# Designing an antibody Fv against a Bacillales carrier domain-containing protein

Target sequence: MKIDDIESLEEYLKKTINHILERSLENTGYQNLTSDGLDSLMIVSLVVTLEEDLGISFSDDHLMIDNFDNIDNIIKVLINYYGVLNLNEI

Starting Fv, with the heavy chain (HC) and light chain (LC) each numbered sequentially: VH: EVQLQESGPSLVKPSQTLSLTCSVTGDSITNNDWSWIRKFPGNKLEYMGYITDEGSAYYHPSLKSRISITRDTSKNQHYLQLSSVTTEDTATYYCANYHQAYWGEGTLVTVSA VL: DIVLTQSPATLSVTPGDSVSLSCRASQSIDFRLHWYQQKSHESPRLLIKYVIESASGIPSRFSGSGSGTDFTLSINSVETEDFGMYFCQQRYTDAQTFGGGTKLEIK

Predicted starting complex, target first:
Amino acid sequence: MKIDDIESLEEYLKKTINHILERSLENTGYQNLTSDGLDSLMIVSLVVTLEEDLGISFSDDHLMIDNFDNIDNIIKVLINYYGVLNLNEI
Amino acid sequence: EVQLQESGPSLVKPSQTLSLTCSVTGDSITNNDWSWIRKFPGNKLEYMGYITDEGSAYYHPSLKSRISITRDTSKNQHYLQLSSVTTEDTATYYCANYHQAYWGEGTLVTVSA
Amino acid sequence: DIVLTQSPATLSVTPGDSVSLSCRASQSIDFRLHWYQQKSHESPRLLIKYVIESASGIPSRFSGSGSGTDFTLSINSVETEDFGMYFCQQRYTDAQTFGGGTKLEIK
Repeated sequence: MKIDDIESLEEYLKKTINHILERSLENTGYQNLTSDGLDSLMIVSLVVTLEEDLGISFSDDHLMIDNFDNIDNIIKVLINYYGVLNLNEI
Repeated sequence: EVQLQESGPSLVKPSQTLSLTCSVTGDSITNNDWSWIRKFPGNKLEYMGYITDEGSAYYHPSLKSRISITRDTSKNQHYLQLSSVTTEDTATYYCANYHQAYWGEGTLVTVSA
Repeated sequence: DIVLTQSPATLSVTPGDSVSLSCRASQSIDFRLHWYQQKSHESPRLLIKYVIESASGIPSRFSGSGSGTDFTLSINSVETEDFGMYFCQQRYTDAQTFGGGTKLEIK
């Protein structure tokens, strides 16, 4: 999958999250990930996967559960702090 | 290049059903989700709903009881029906892809006795 | 419904001016805010996606910023072809809504 805009980044993240959870979420579930079953071990798996696939290394400061509560927070962290998509901050 | 064209009657009487067709060329309608949007006199835009690549439809709550969006994959068309129209439904009607990067030219529908 | 309030309603400018158009949401919509242009007798044209991402073929003089509830479309050095209506849109929910629009007109 080519990740070249926010739409494709979101599609990639949904696919990755579904793989880790071993199920697909309803669209509202991506806005409530920890409530929909993304536990701390799964967040570690997600972080490792994102680091490998996107070529980044998360700072400890960004590994708090609040940053992984929903897909929008994940997208913001990736764009604003790790230069994913080479966009201005959102 | 994907192109969209709306067609249908330009005049509809109150209480009738407004029926419009969106004809799509340049891609199969099963490869995308498709939206209907309308623009009222006074430059106000209203999102009406969408139909998925699988044929399921979503309707904006403000229209839910009156709207139907359907398709015919063999004709590569999708359709808007709006029942029980009033003069307040007078608008230019647009079809677009789901992310609204491609729009039809729009068709003005006037609801008048 | 999520209400988007655009201001000003009308903005009168001379070509070459730089301008900012405001869109404020009635609740947080994160970054799911998009901008459209509609010129007289034309269909809407997508300008900016997700607050900051330029749509295909959009001149670089158009840019977006903001987050949460307050969003801005900036046009650096307005050209004569830019006059028309500008709308913001939220896609935070499937019950998508548009702002009331800002008319950009020649002074």

All structures and effects described here are computational predictions of the binding interface, not measurements.

## Step 1: LC D94L

Q: What does the replacement LC D94L, in CDR-L3, do to the starting design?

A: Predicted binding is essentially unchanged. Neither the aspartate nor the leucine keeps a lasting contact with the target, so trading a charge for a hydrophobic group seems to matter little here. The starting design remains the current lead.

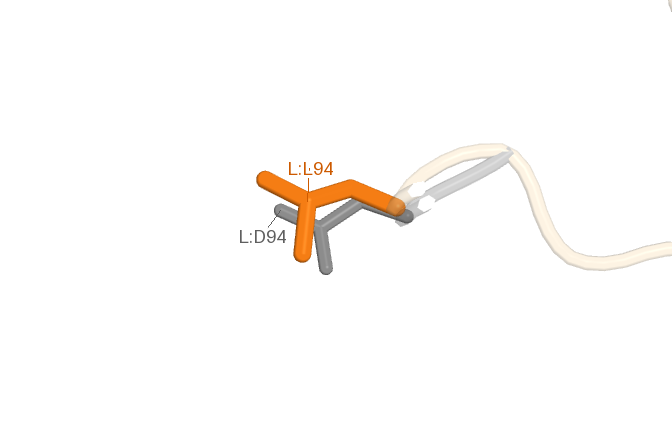
LC D94L, with no target residue near enough to draw; close-ups show the old side chain in gray, the new one in orange and target residues in blue. Each close-up shows one of several predicted models, with close polar atoms joined by dashes; the text counts only contacts that most of the models share.

## Step 2: HC T52D

Q: How does the design respond to HC T52D, in CDR-H2?

A: Predicted affinity stays about level. The threonine does not engage the target, and the aspartate finds no partner for its negative charge. The replacement is not kept.

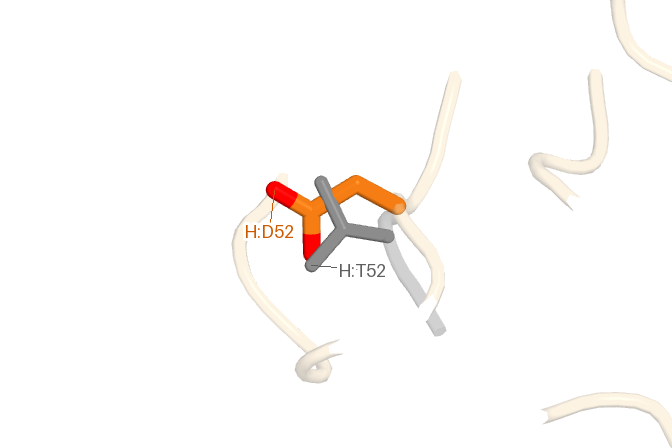
HC T52D, with no target residue close enough to show.

## Step 3: LC D30S

Q: What follows from LC D30S, in CDR-L1?

A: Predicted affinity increases. LC D30 forms a salt bridge with target K76, but it also sits near the like charge of target D72. Serine gives up the salt bridge and hydrogen-bonds to D72 instead. Turning that repulsion into an attraction apparently outweighs the lost ion pair. This design becomes the current lead.

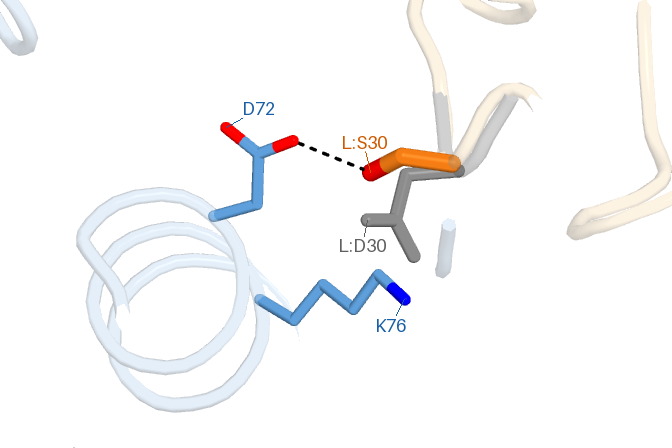
LC D30S beside target D72 and K76.

## Step 4: HC T52D

Q: What does HC T52D do now that LC S30 is in place?

A: Again, predicted binding hardly moves. Both side chains still lack a stable contact with the target, and the current lead keeps its threonine.

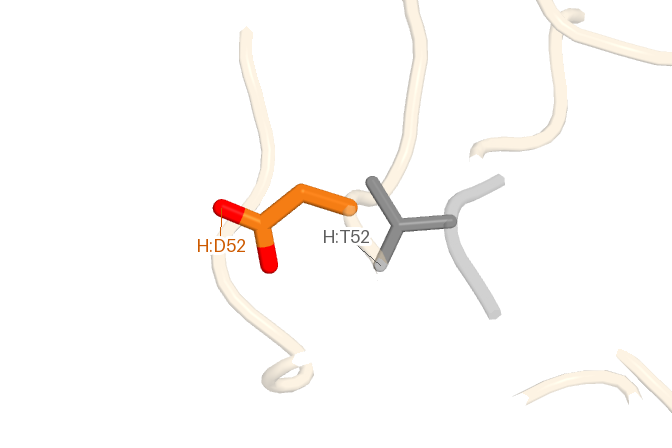
HC T52D, with no target residue within drawing range.

## Step 5: HC N32D

Q: What is the effect of HC N32D, in CDR-H1?

A: Predicted affinity holds steady. The replacement adds a charge while preserving shape, at a position where neither residue makes a sustained contact with the target. The current lead stands.

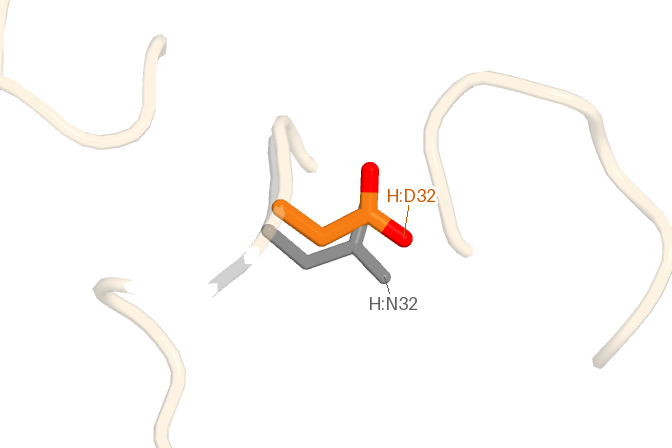
HC N32D, with the old binder laid onto the new pose and no target residue near enough to draw.

## Step 6: LC I52Y

Q: How does LC I52Y, in CDR-L2, fare?

A: It is predicted to diminish binding. LC I52 rests against L87, N88 and I90 in a loop at the target's C-terminus. Tyrosine loses these contacts and only grazes target E89, which suggests that its broad ring fits less well than a compact, branched side chain. A new hydrogen bond from LC D94 to target N27 does not make up the difference, and the isoleucine stays.

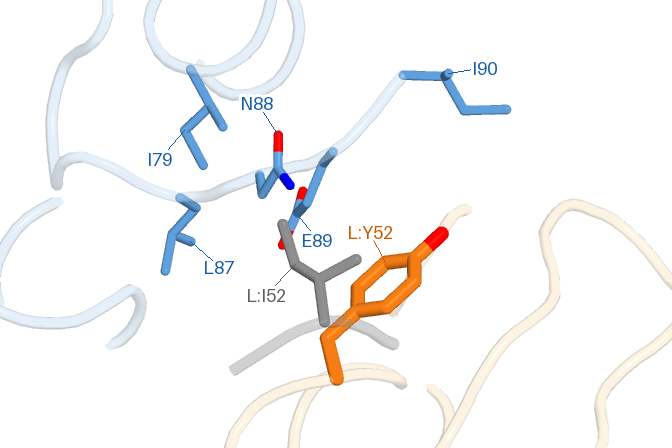
LC I52Y near target I79, L87, N88, E89 and I90.

## Step 7: LC I52R

Q: What happens with LC I52R at the same position?

A: Predicted affinity falls. Arginine keeps contact with target I90 and hydrogen-bonds to the backbone of E89, but loses L87 and N88. Elsewhere, LC K49 gains a salt bridge with target E7. As with tyrosine, the likely cost is the loss of isoleucine's close fit to the loop, which the new polar contacts do not repay. The current lead is retained.

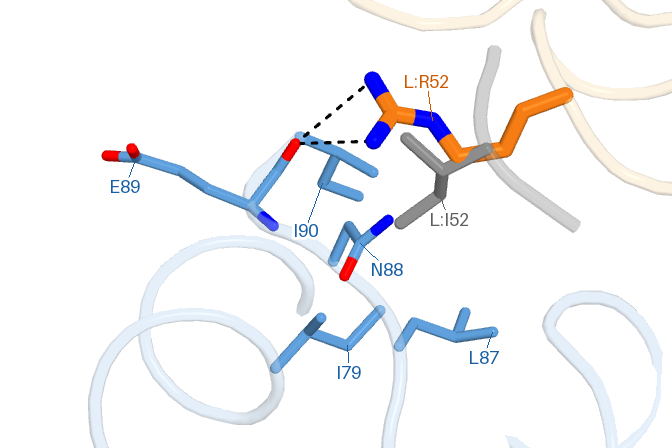
LC I52R near target I79, L87, N88, E89 and I90.

## Step 8: LC Y50R

Q: What comes of LC Y50R, also in CDR-L2?

A: Predicted affinity decreases sharply. LC Y50 lies against I6, a hydrophobic residue in a target helix. With arginine, the complex cannot be modelled reliably, so its new contacts are unknown. A flexible, charged side chain may cover I6 poorly, even with acidic E7 next door. The tyrosine stays.

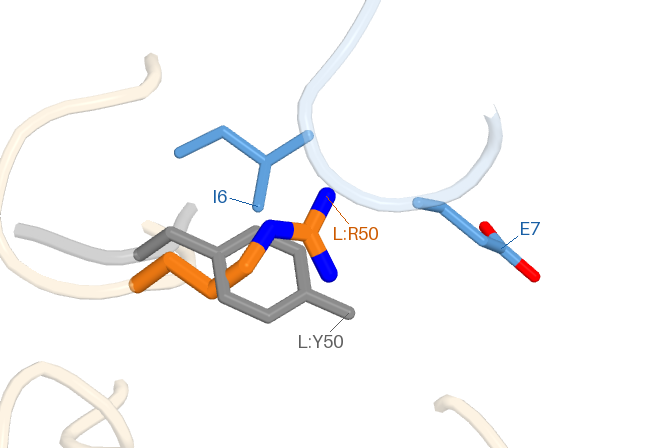
LC Y50R beside target I6 and E7.

## Step 9: LC S30T

Q: How does LC S30T compare with the current lead?

A: Predicted binding is about the same. Threonine preserves the hydrogen bond to target D72 and adds some packing against it, while LC E53 picks up contact with target L87. The shared hydroxyl appears to be what counts, with the extra methyl tolerated. Serine is carried forward.

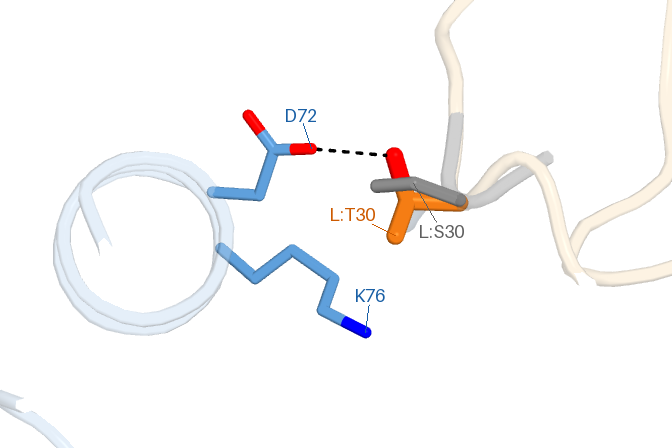
LC S30T beside target D72 and K76.

## Step 10: HC N32G + HC Y58I + HC H99S + LC A95E

Q: What is the combined effect of HC N32G + HC Y58I + HC H99S + LC A95E?

A: Predicted affinity shows no real change. HC positions 32 and 58 and LC position 95 have no persistent target contact before or after. HC H99, in CDR-H3, leans on target E7 and hydrogen-bonds to it, whereas serine only brushes it. That interaction therefore looks dispensable, although the other replacements could mask a loss. None is kept.

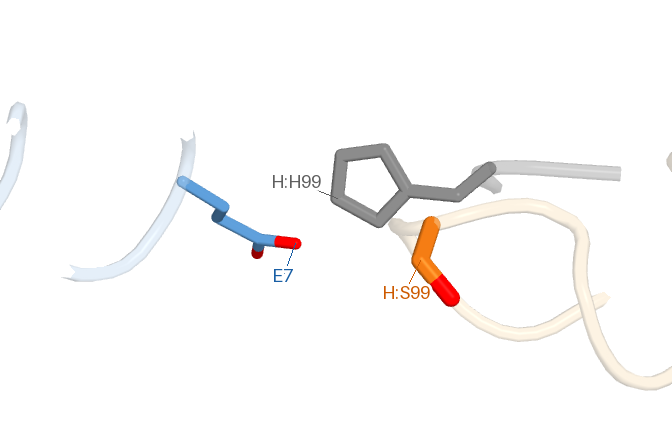
HC H99S next to target E7.

## Step 11: LC S30H + LC R32H + LC K49Y + LC Y50M

Q: How does the design fare with LC S30H + LC R32H + LC K49Y + LC Y50M?

A: Predicted binding is greatly reduced. LC R32, in CDR-L1, forms salt bridges with target E10 and D72. Both new histidines touch and hydrogen-bond to D72, as LC S30 hydrogen-bonded before, but the salt bridges vanish. Framework residue LC K49 only skims target D5, while tyrosine hydrogen-bonds to it and lies against D5 and E7. LC M50 keeps the contact with target I6 and adds E7.

The surroundings shift too. LC F31 reaches target I6, LC Y92 meets Q31, LC R91 pairs with E7, and LC E53 leaves the like charge of D5. However, LC I52 loses N88 and I90. The lost arginine salt bridges and loop packing plausibly outweigh the gains, but no single replacement can be blamed. The current lead stands.

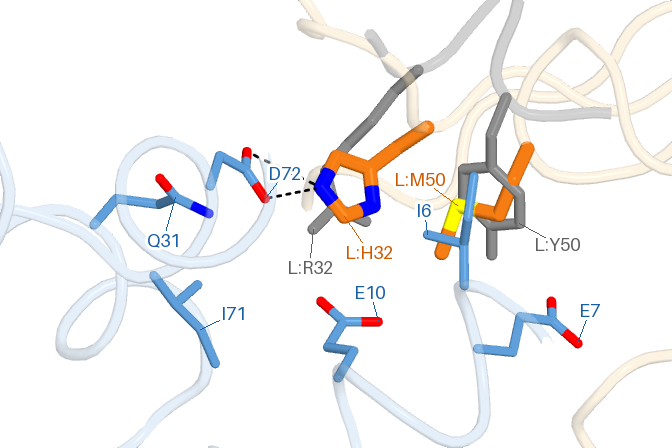
LC R32H + LC Y50M among target I6, E7, E10, Q31, I71 and D72.

## Step 12: LC R32N

Q: What does LC R32N do on its own?

A: Predicted affinity falls steeply. Asparagine, shorter and neutral, scarcely reaches target E10 and D72, where arginine forms salt bridges. Hydrogen bonds appear from HC Y98 to target N27, LC S30 to K76 and LC Y50 to E10. Those from HC H99 to E7 and LC S30 to D72 disappear, as does LC I52's contact with L87. This reshuffling suggests that arginine's reach and charge hold the wider interface in register. The replacement is dropped.

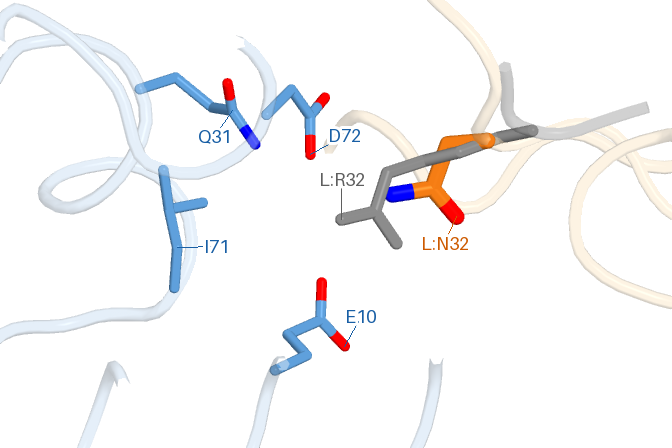
LC R32N facing target E10, Q31, I71 and D72.

## Step 13: LC S30D + LC F31H + LC R32K + LC I52L

Q: What results from LC S30D + LC F31H + LC R32K + LC I52L?

A: The set is predicted to diminish binding severely, and it yields no trustworthy bound structure. In the current lead, LC F31 nestles against target D72, I75, K76 and I90, and histidine is smaller and more polar. Aspartate restores the charge removed in step 3. Lysine stays positive but lacks arginine's broad guanidinium group, and leucine branches differently from isoleucine. Any of these could contribute, and none is carried forward.

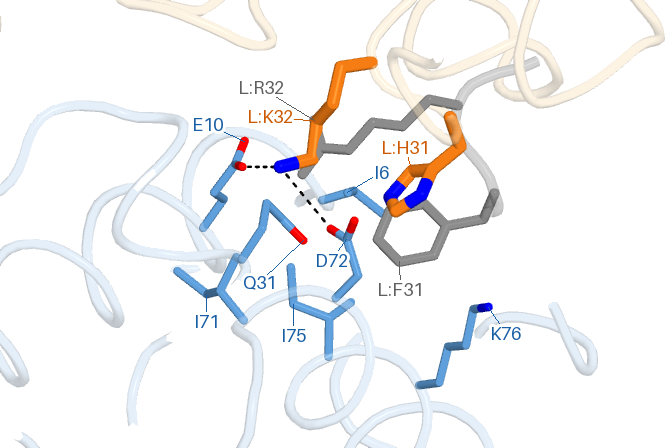
LC R32K + LC F31H among target I6, E10, Q31, I71, D72, I75 and K76.

## Step 14: HC N32D + HC A101S + LC E53Y + LC D94L

Q: What happens with HC N32D + HC A101S + LC E53Y + LC D94L?

A: Predicted affinity rises. LC E53, in CDR-L2, hydrogen-bonds to the backbone of target I6 but presses against the like-charged D5. Tyrosine removes that repulsion, spreads across I6, L87, N88 and I90, and hydrogen-bonds to the backbone of N88. LC L94 now touches target N27, while neither HC position engages the target before or after.

Elsewhere, target E7 gains a salt bridge with LC K49 and a hydrogen bond with LC Y50, and LC Y92 meets Q31. HC H99 loses its hydrogen bond to E7, and LC I52 gives up L87. Since HC N32D and LC D94L each made little difference earlier, LC E53Y is the likeliest contributor, but it is not tested alone. The whole set enters the current lead.

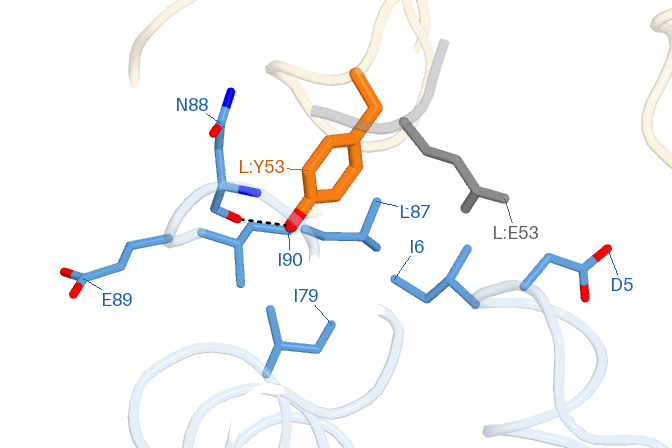
LC E53Y among target D5, I6, I79, L87, N88, E89 and I90.

## Step 15: LC R32F

Q: How does this lead respond to LC R32F?

A: Predicted binding is heavily reduced, and the placement of the Fv becomes uncertain. LC R32 lies against target D72 and forms salt bridges with it and E10. Phenylalanine offers bulk but no charge or hydrogen-bonding group, which probably leaves both carboxylates poorly satisfied. The arginine stays.

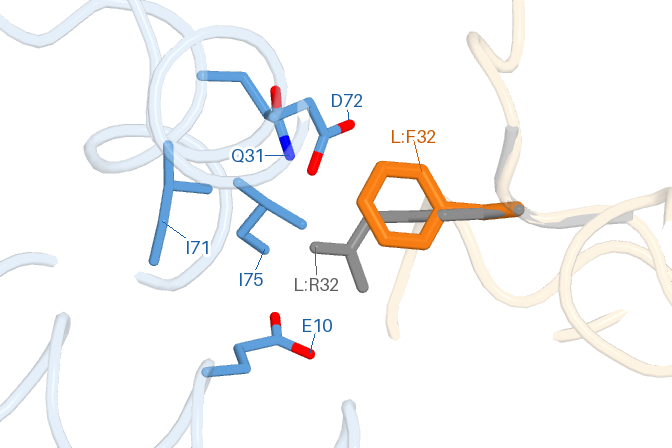
LC R32F laid onto the earlier design's pose, near target E10, Q31, I71, D72 and I75.

## Step 16: LC R32V

Q: What is the effect of LC R32V?

A: Predicted affinity decreases drastically, again without a dependable model of the complex. Valine is short and nonpolar, so it cannot reproduce the salt bridges to target E10 and D72. As with asparagine and phenylalanine, losing the long, positive side chain is the probable cause. The current lead is retained.

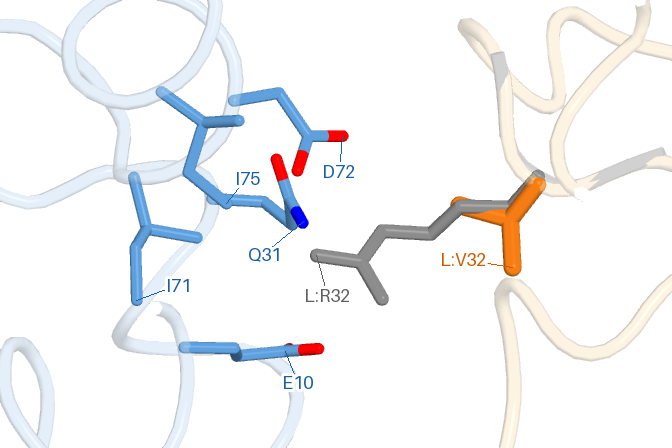
LC R32V laid onto the earlier design's pose, near target E10, Q31, I71, D72 and I75.

## The final design

The best design overall comes from step 14 and carries HC N32D + HC A101S + LC D30S + LC E53Y + LC D94L. Its interface is modelled with confidence, and its predicted binding is greatly improved over the start.

Final sequence: VH: EVQLQESGPSLVKPSQTLSLTCSVTGDSITNDDWSWIRKFPGNKLEYMGYITDEGSAYYHPSLKSRISITRDTSKNQHYLQLSSVTTEDTATYYCANYHQSYWGEGTLVTVSA VL: DIVLTQSPATLSVTPGDSVSLSCRASQSISFRLHWYQQKSHESPRLLIKYVIYSASGIPSRFSGSGSGTDFTLSINSVETEDFGMYFCQQRYTLAQTFGGGTKLEIK

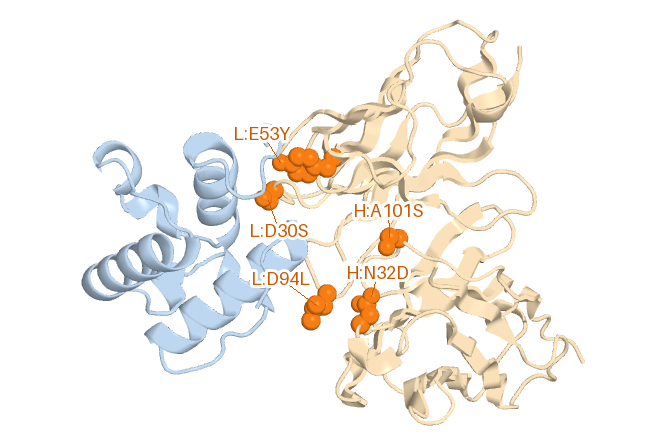
The final complex, with the target in pale blue, the binder in pale orange and side chains that differ from the start as orange spheres.

## What this target wants from a binder

The predictions favor an interface carried mainly by CDR-L1 and CDR-L2. Against the target's acidic helical surface, they favor arginine at LC 32 to bridge E10 and D72, and a small hydroxyl side chain, serine or threonine, at LC 30.

For the hydrophobic surface, they favor tyrosine at LC 50 over target I6 and isoleucine at LC 52 against the C-terminal loop. The best design also has phenylalanine at LC 31 against I75 and I90, and tyrosine at LC 53 spanning I6 and the loop, though neither position is varied alone. LC K49 supplies a positive partner for target E7, and CDR-L3 adds contacts with N27 and Q31. The HC positions tried appear to matter little.

The predictions argue against neutral residues at LC 32, arginine at LC 50, tyrosine or arginine at LC 52, and acidic side chains beside target D72 and probably D5. Extra hydrogen bonds elsewhere are not predicted to make up for losing the central salt bridges or the close fit to the loop.